# Nanobody changes against a Cyanovirin-N domain-containing protein

The target was a Cyanovirin-N domain-containing protein from Mycosphaerellales.

Target sequence: MAGNFHGSSRNVYLDGRSTLVAECADVNGHHHRTAIDLNDCLTNTNGSLHWARGGNFAASARHIQLFDNGNGLEAELGDGRGGWKHNRINLNERISNDNGRLVML

Starting nanobody, numbered sequentially along the chain: QVQLVESGGGLVQVGGSLRLSCVVSGSTFSTSSRGWYRQAPGKRREMVADITRRGLTLYAGSVKGRFTISRDNAKKTSYLQMNNVKPEDTGVYYCRLGPFSGYWGQGTQVTVSS

Here is the predicted structure of the unmutated complex.
Amino acid sequence: MAGNFHGSSRNVYLDGRSTLVAECADVNGHHHRTAIDLNDCLTNTNGSLHWARGGNFAASARHIQLFDNGNGLEAELGDGRGGWKHNRINLNERISNDNGRLVML
Amino acid sequence: QVQLVESGGGLVQVGGSLRLSCVVSGSTFSTSSRGWYRQAPGKRREMVADITRRGLTLYAGSVKGRFTISRDNAKKTSYLQMNNVKPEDTGVYYCRLGPFSGYWGQGTQVTVSS
């Protein structure tokens, strides 16, 4: 099941290291500025990025940026052994637009 | 088990002020974003204010400049300061923990008297 926030959103960017910001269309087609902190959504498990409520991924991440016009997030994640692993995730997997507001499914 | 408890609702005169509080217990992610929503009779529940983990605030257009959301992470509490209230602010106010479904308070009634 996919959240597909990007299909009804525009002007997608990161504010700071982890806050996803977008203008999302409501049920009437009007766009609203909304934000979701990806630290509420993602975790680092031994250098791998996973969806998890309150996972606080950015605490052990670097080079965090969006790619593919904001459809994706990429970062290097610490592996707990002094190494860093490159990760990409499709934010549309779980980030949804709920009537003009970003939520995680 | 996560519980959210609103307080501070009641009767307020047009142009007056009221402060709502929401305390979270039983959560390992109590520092996540916080929100306030409201529902008037016959209307859909609407977002009023949101504050992210980092403190970025977002407001519905109808309350911007009049309402202020804030948080005290040590007390696991979020606040909605309602100033210059209007009749259309009448409704049940719900607090929300994070951007997730299912983490809502039971609601507190705010009634603005003309």
């Amino acid at each position: 099941m996919a959240g597909n926030f990007h299909g009804s959103s525009r002007n997608v960017y990161l504010d700071g290291r982890s806050t996803l910001v977008a203008e999302c269309a409501d049920v009437n087609g009007h766009h609203h500025r909304t934000a979701i902190d990806l630290n509420d959504c993602l975790t680092n498990t031994n250098g791998s990025l996973h969806w998890a409520r309150g996972g606080n991924f950015a605490a052990s991440a670097r080079h965090i940026q969006l790619f593919d016009n904001g459809n994706g997030l990429e970062a290097e994640l610490g592996d707990g052994r002094g190494g860093w692993k490159h990760n990409r995730i499709n934010l549309n997997e779980r980030i949804s637009n709920d009537n003009g507001r970003l939520v995680m499914l | 088990q996560v519980q959210l408890v609103e307080s501070g609702g009641g009767l307020v005169q047009v142009g007056g002020s009221l402060r709502l509080s929401c305390v979270v217990s039983g959560s390992t992610f109590s520092t996540s974003s916080r929100g306030w929503y409201r529902q008037a009779p016959g209307k859909r529940r609407e977002m009023v204010a949101d504050i992210t983990r980092r403190g970025l605030t977002l407001y519905a257009g109808s309350v911007k400049g009049r309402f202020t959301i804030s948080r005290d992470n040590a007390k696991k509490t979020s606040y909605l300061q309602m100033n210059n209230v209007k009749p259309e602010d009448t409704g049940v106010y719900y607090c929300r923990l994070g951007p997730f479904s299912g983490y809502w308070g039971q609601g507190t009634q705010v009634t603005v008297s003309s």

All structures were modeled rather than measured, so every effect on binding is a prediction.

## Candidate 1: T52I and L58F

In the binder's CDR2, T52 only grazed target A35, while L58 lay against target T34 and A35. Together, T52I and L58F were predicted to be highly beneficial. I52 packed against target T19 and A35, and F58 extended its coverage to target R33. The larger nonpolar side chains probably buried more of these strands. This candidate became the parent.

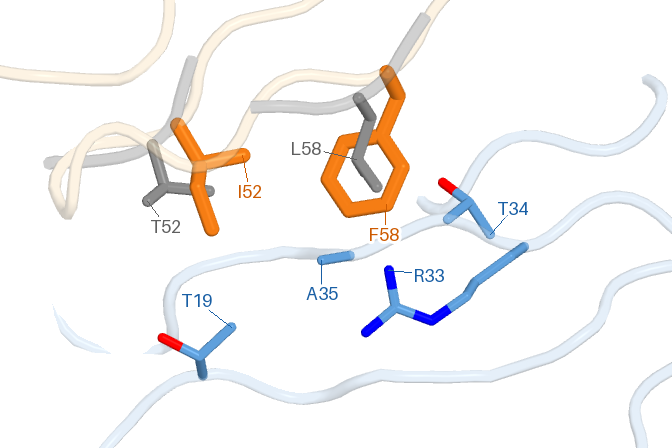
T52I and L58F beside target T19, R33, T34 and A35, with old side chains gray, new ones orange and target residues blue. Only one of the repeated predictions is pictured each time, with dashes for its possible hydrogen bonds; only those that persist from model to model count as bonds in the text.

## Candidate 2: R54N and S101L

R54 in CDR2 formed a salt bridge with target D15 and hydrogen bonds to its backbone and to T19. S101 in CDR3 brushed target R53 and M104. The changes were computed to be strongly unfavorable, and no reliable binding pose emerged. A short, neutral asparagine could not have kept the salt bridge, a plausible but unisolated cause.

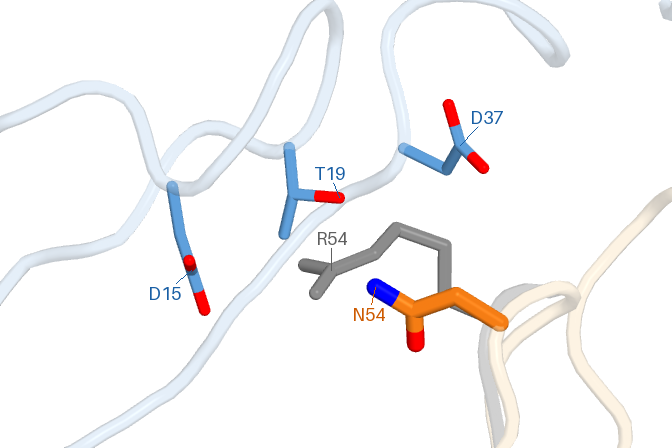
R54N overlaid on the parent's pose, with target D15, T19 and D37.

## Candidate 3: I52F and F100D

Binder I52 rested on target T19 and A35, and F100 in CDR3 on target D40, R53 and M104. This candidate was expected to be a much weaker binder. It could not be placed with confidence, but aspartate may have been repelled by target D40, or phenylalanine may have crowded position 52.

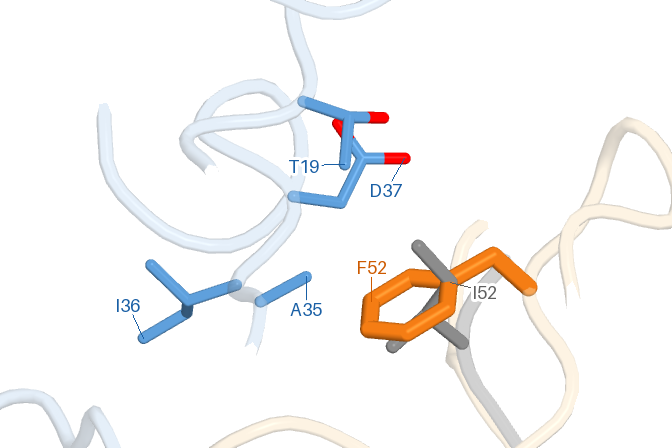
I52F with target T19, A35, I36 and D37.

## Candidate 4: F58Y and F100K

Two binder rings were changed: F58, over target R33 through A35, and F100, against target D40, R53 and M104. The pair was predicted to be very harmful, leaving the binding geometry uncertain. Lysine would have traded ring packing for a positive charge near target R53, though the tyrosine's hydroxyl could also have interfered.

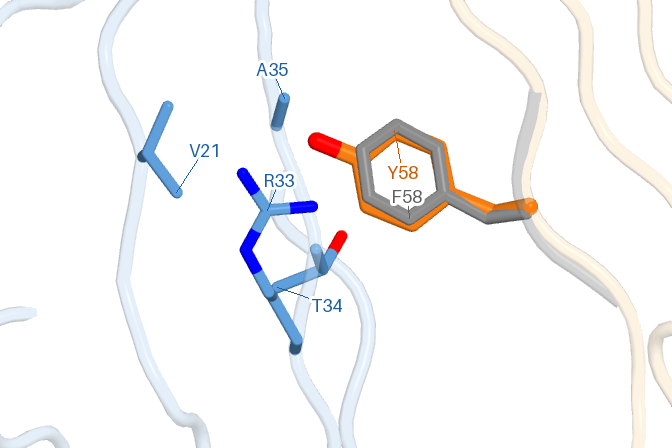
F58Y overlaid on the parent's pose, with target V21, R33, T34 and A35.

## Candidate 5: F58L and F100E

Binder F58, on target R33 through A35, returned to leucine, while F100, on target D40, R53 and M104, became glutamate. The effect was predicted to be strongly deleterious, and the complex had no dependable pose. Both charges had now fared poorly at position 100, suggesting a need for the ring, although each came with a second change.

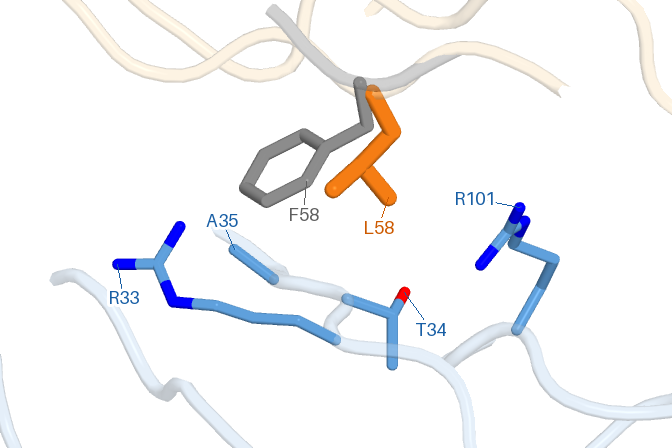
F58L overlaid on the parent's pose, with target R33, T34, A35 and R101.

## Candidate 6: F29T and L56N

F29 in CDR1 leaned on target R53 and G54, whereas L56 in CDR2 scarcely reached target D15 and T19. Making both polar was computed to be highly unfavorable. No convincing complex formed. Since F29 had the more substantial contacts, its loss seemed the likelier cause.

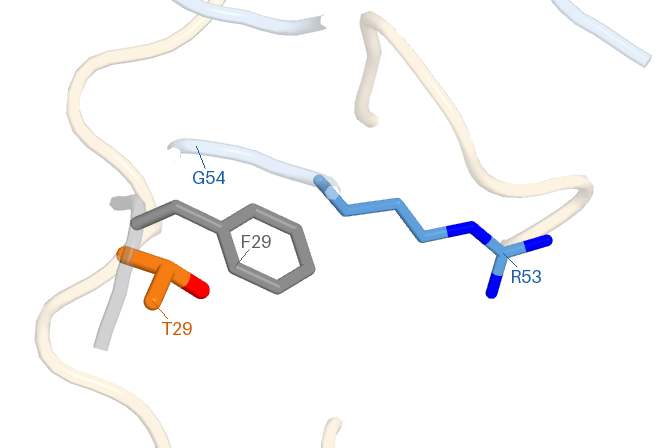
F29T overlaid on the parent's pose, with target R53 and G54.

## Candidate 7: R54I and P99A

Binder R54 bonded to target D15 and T19. P99 in CDR3 sat against target I36 and D40 and shared a backbone hydrogen bond with M104. A far weaker binder was expected from these changes, and its position was unresolved. Isoleucine could not replace arginine's polar bonds, and alanine may have loosened a loop that proline had stiffened.

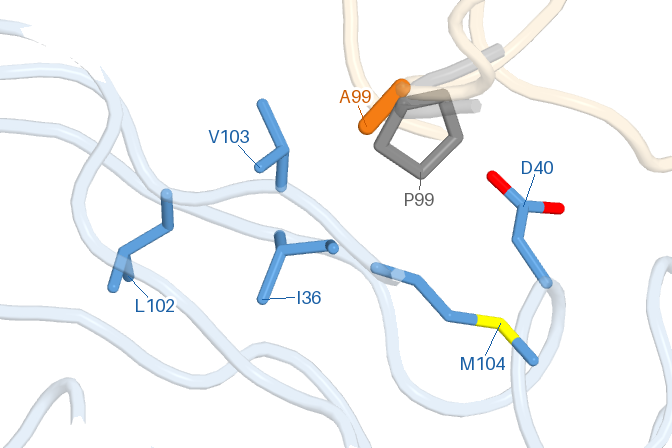
P99A with target I36, D40, L102, V103 and M104.

## Candidate 8: S32N and F100L

S32 in CDR1 hydrogen-bonded to target D40, which binder F100 also touched, along with target R53 and M104. The combination was predicted to be severely deleterious and gave no trustworthy pose. Leucine kept position 100 nonpolar, so the ring's flat shape may have mattered, or asparagine may have been too large at position 32.

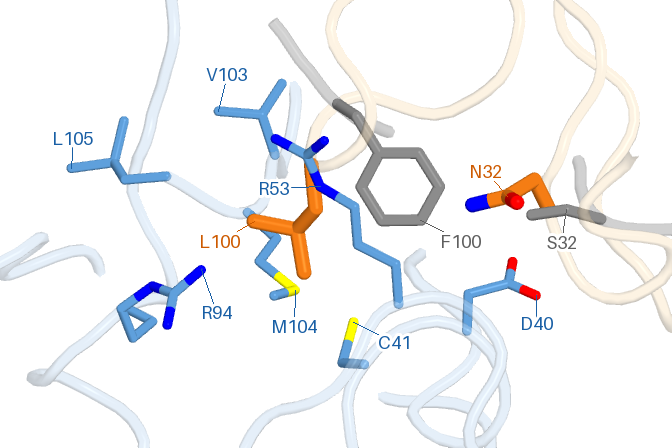
S32N and F100L overlaid on the parent's pose, with target D40, C41, R53, R94, V103, M104 and L105.

## Candidate 9: S32G and S101L

Binder S32 hydrogen-bonded to target D40, and binder S101 lightly touched target R53 and M104. These changes were predicted to be helpful, and the candidate became the parent.

L101 packed against target V103 and L105 and made a backbone hydrogen bond with M104. G32 had no steady contact, but its neighbors rearranged around target D40: binder T31 gained a hydrogen bond, S33 lost its backbone one, and binder R53 added packing. Either this adjustment or the closer fit of CDR3 could explain the gain.

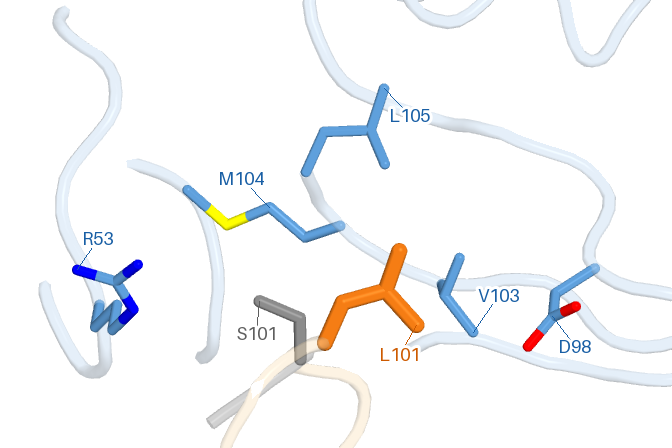
S101L with target R53, D98, V103, M104 and L105.

## Candidate 10: R53N and P99N

R53 in CDR2 lay along target D37, N39 and D40, bonding to the N39 backbone and forming a salt bridge with D40. Binder P99 contacted target I36, D40 and M104. The two asparagines were computed to be very unfavorable.

N53 made only a hydrogen bond to target D37. N99 retained the I36 and M104 contacts and bonded to the target backbone at A35 and L102, while binder L101 lost target V103. The new bonds apparently could not repay what both positions gave up at D40.

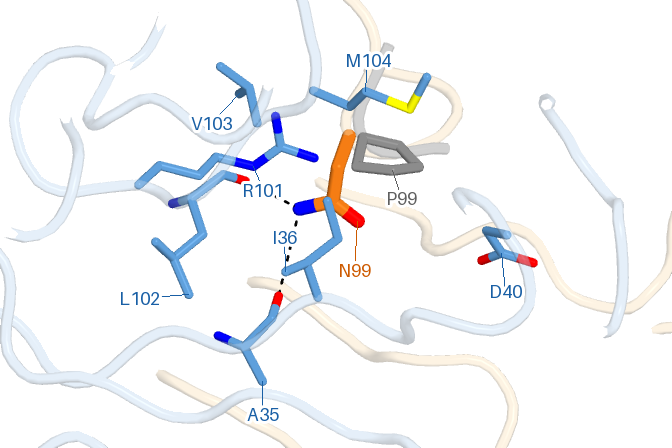
P99N with target A35, I36, D40, R101, L102, V103 and M104.

## Candidate 11: F58I and F100D

In the parent, F58 covered target R33 through A35, and F100 met target D40, R53 and M104. Replacing them was predicted to be highly harmful. I58 reached only T34. D100 formed a salt bridge with target R53 but lost D40 and M104. Binder F29 and P99 gained some packing, while binder R53 and L101 lost some. The new charge pair seemed a poor substitute for two aromatic surfaces.

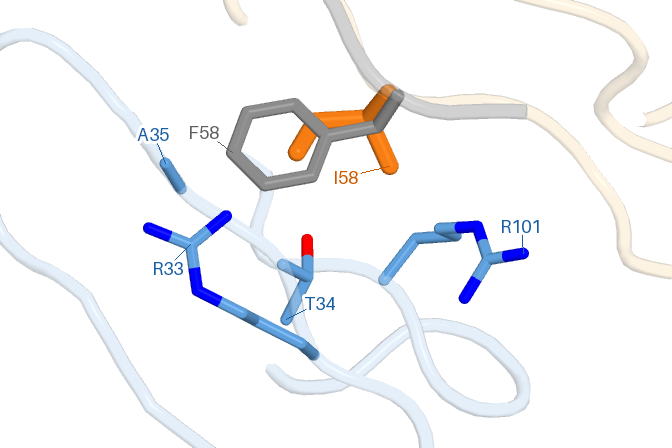
F58I with target R33, T34, A35 and R101.

## Candidate 12: S30P and L101S

S30 in CDR1 skimmed target D40 and G54. Binder L101 rested on target V103 and L105, with a backbone bond to M104. This candidate was expected to be a stronger binder and was carried forward as the parent.

P30 packed against target G54. The restored S101 kept the M104 bond and L105 contact, and binder R96 picked up target V103. Leucine thus appeared dispensable, and proline may have steadied CDR1, though neither change was tested alone.

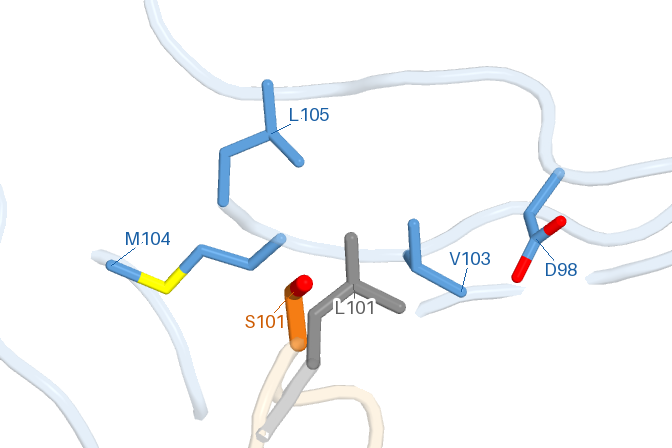
L101S with target D98, V103, M104 and L105.

## Candidate 13: F29E and Y103Q

F29 in CDR1 and Y103 in CDR3 both leaned on target R53. The changes were predicted to be strongly deleterious. E29 made no lasting contact, and Q103 hardly reached the arginine. Binder D50 gained packing against target R101, but CDR3 lost contacts with target V103 and L105. Target R53 seemed better served by aromatic faces than by a glutamate offering the opposite charge.

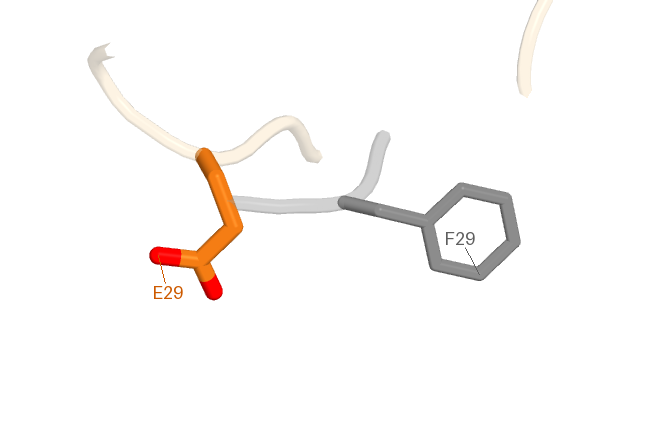
F29E with the parent overlaid on the new pose and no target residue near enough to draw.

## Candidate 14: F29S and P99R

Binder F29 touched target R53, and P99 fitted against target I36 and D40 while bonding to M104. The result was computed to be highly unfavorable, and the pose shifted.

S29 had no stable contact. R99 bonded to the target backbone at A35 and L102 but brought its positive charge close to target R101. The framework gained contacts, while binder P30 lost target G54, and T31 and S33 lost their bonds to target D40. Arginine's bulk and charge may have displaced a binder already loosened at position 29.

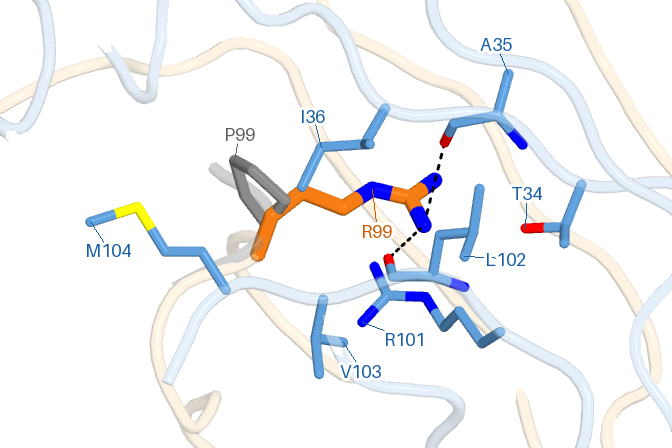
P99R with target T34, A35, I36, R101, L102, V103 and M104.

## Candidate 15: F58G and S101P

Binder F58 covered target R33 and A35, while S101 touched target L105 and bonded to the M104 backbone. This pair was predicted to be very harmful, with no well-defined pose. Glycine removed the ring and proline removed a backbone hydrogen-bond donor, either of which could have undone the fit.

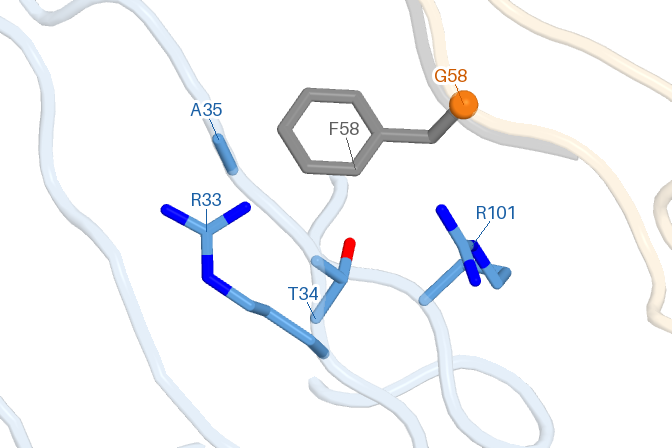
F58G overlaid on the parent's pose, with target R33, T34, A35 and R101.

## Candidate 16: T31G and F58Y

T31 in CDR1 hydrogen-bonded to target D40, and binder F58 lay over target R33 and A35. The candidate was expected to be a much weaker binder and could not be positioned reliably. Losing threonine's hydroxyl may have cost the D40 bond. F58Y had now appeared in two poor candidates, but never alone.

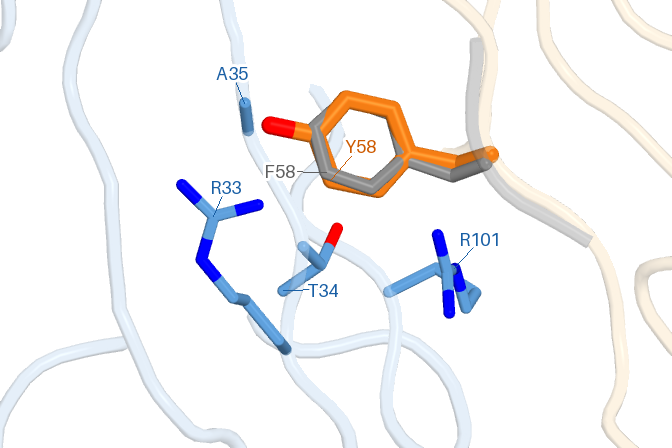
F58Y overlaid on the parent's pose, with target R33, T34, A35 and R101.

## Candidate 17: P30S and S33K

Within CDR1, P30 touched target G54 and S33 hydrogen-bonded to target D40. The changes were computed to be strongly unfavorable. S30 held no steady contact, while K33 reached the target backbone at A35 and L102, beside the like-charged R101. Packing around that arginine rearranged, and binder T31 also lost its D40 bond. Repulsion and a loosened CDR1 probably outweighed the new bonds, and the parent was retained.

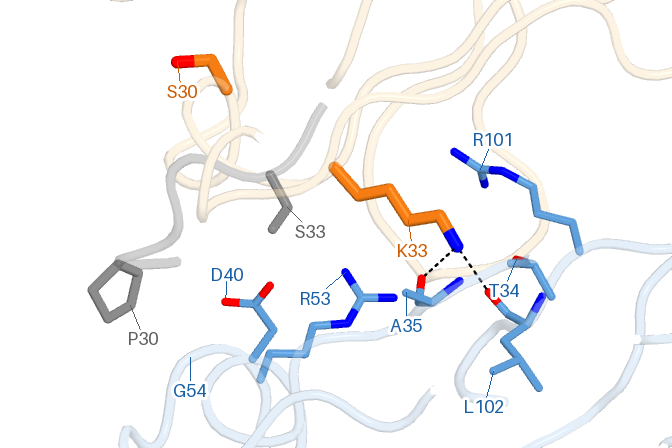
P30S and S33K with target T34, A35, D40, R53, G54, R101 and L102.

## What this target wants from a binder

Candidate 12 was the best overall and was expected to be a much stronger binder than the start. It carried S30P, S32G, T52I and L58F, and its interface was modeled with confidence.

Final sequence: QVQLVESGGGLVQVGGSLRLSCVVSGSTFPTGSRGWYRQAPGKRREMVADIIRRGLTFYAGSVKGRFTISRDNAKKTSYLQMNNVKPEDTGVYYCRLGPFSGYWGQGTQVTVSS

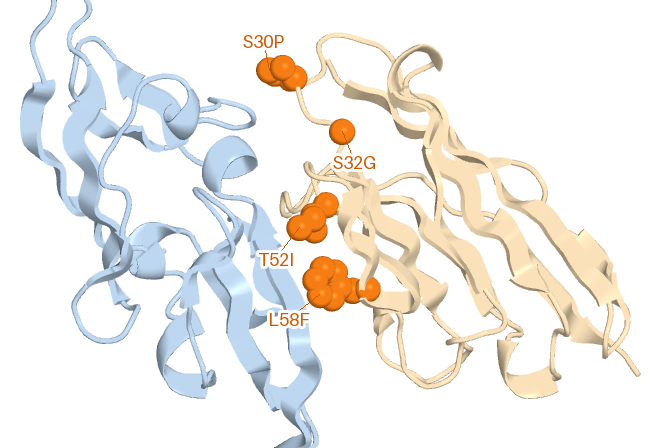
The final complex, with the target pale blue, the binder pale orange and side chains that differ from the start as orange spheres.

The predictions favored surrounding target D40 with small hydrogen-bonding side chains at binder positions 31 and 33 and an arginine at 53, with proline at 30 and glycine at 32 nearby. Further salt bridges joined binder R54 to target D15 and binder D50 to target R101.

They also favored nonpolar cover for the target strand around A35, from binder I52 and F58, and aromatic rings around target R53, from binder F29, F100 and Y103. Binder P99 and position 101 paired with the target backbone at M104, which either serine or leucine at 101 could do.

The predictions argued against replacing the phenylalanines at binder positions 29, 58 and 100, removing the CDR2 arginines, or putting long positive side chains at 33 or 99, near target R101. Extra hydrogen bonds did not rescue candidates that lost contacts with target D40. Because all changes came in pairs, each single-position preference remained an inference.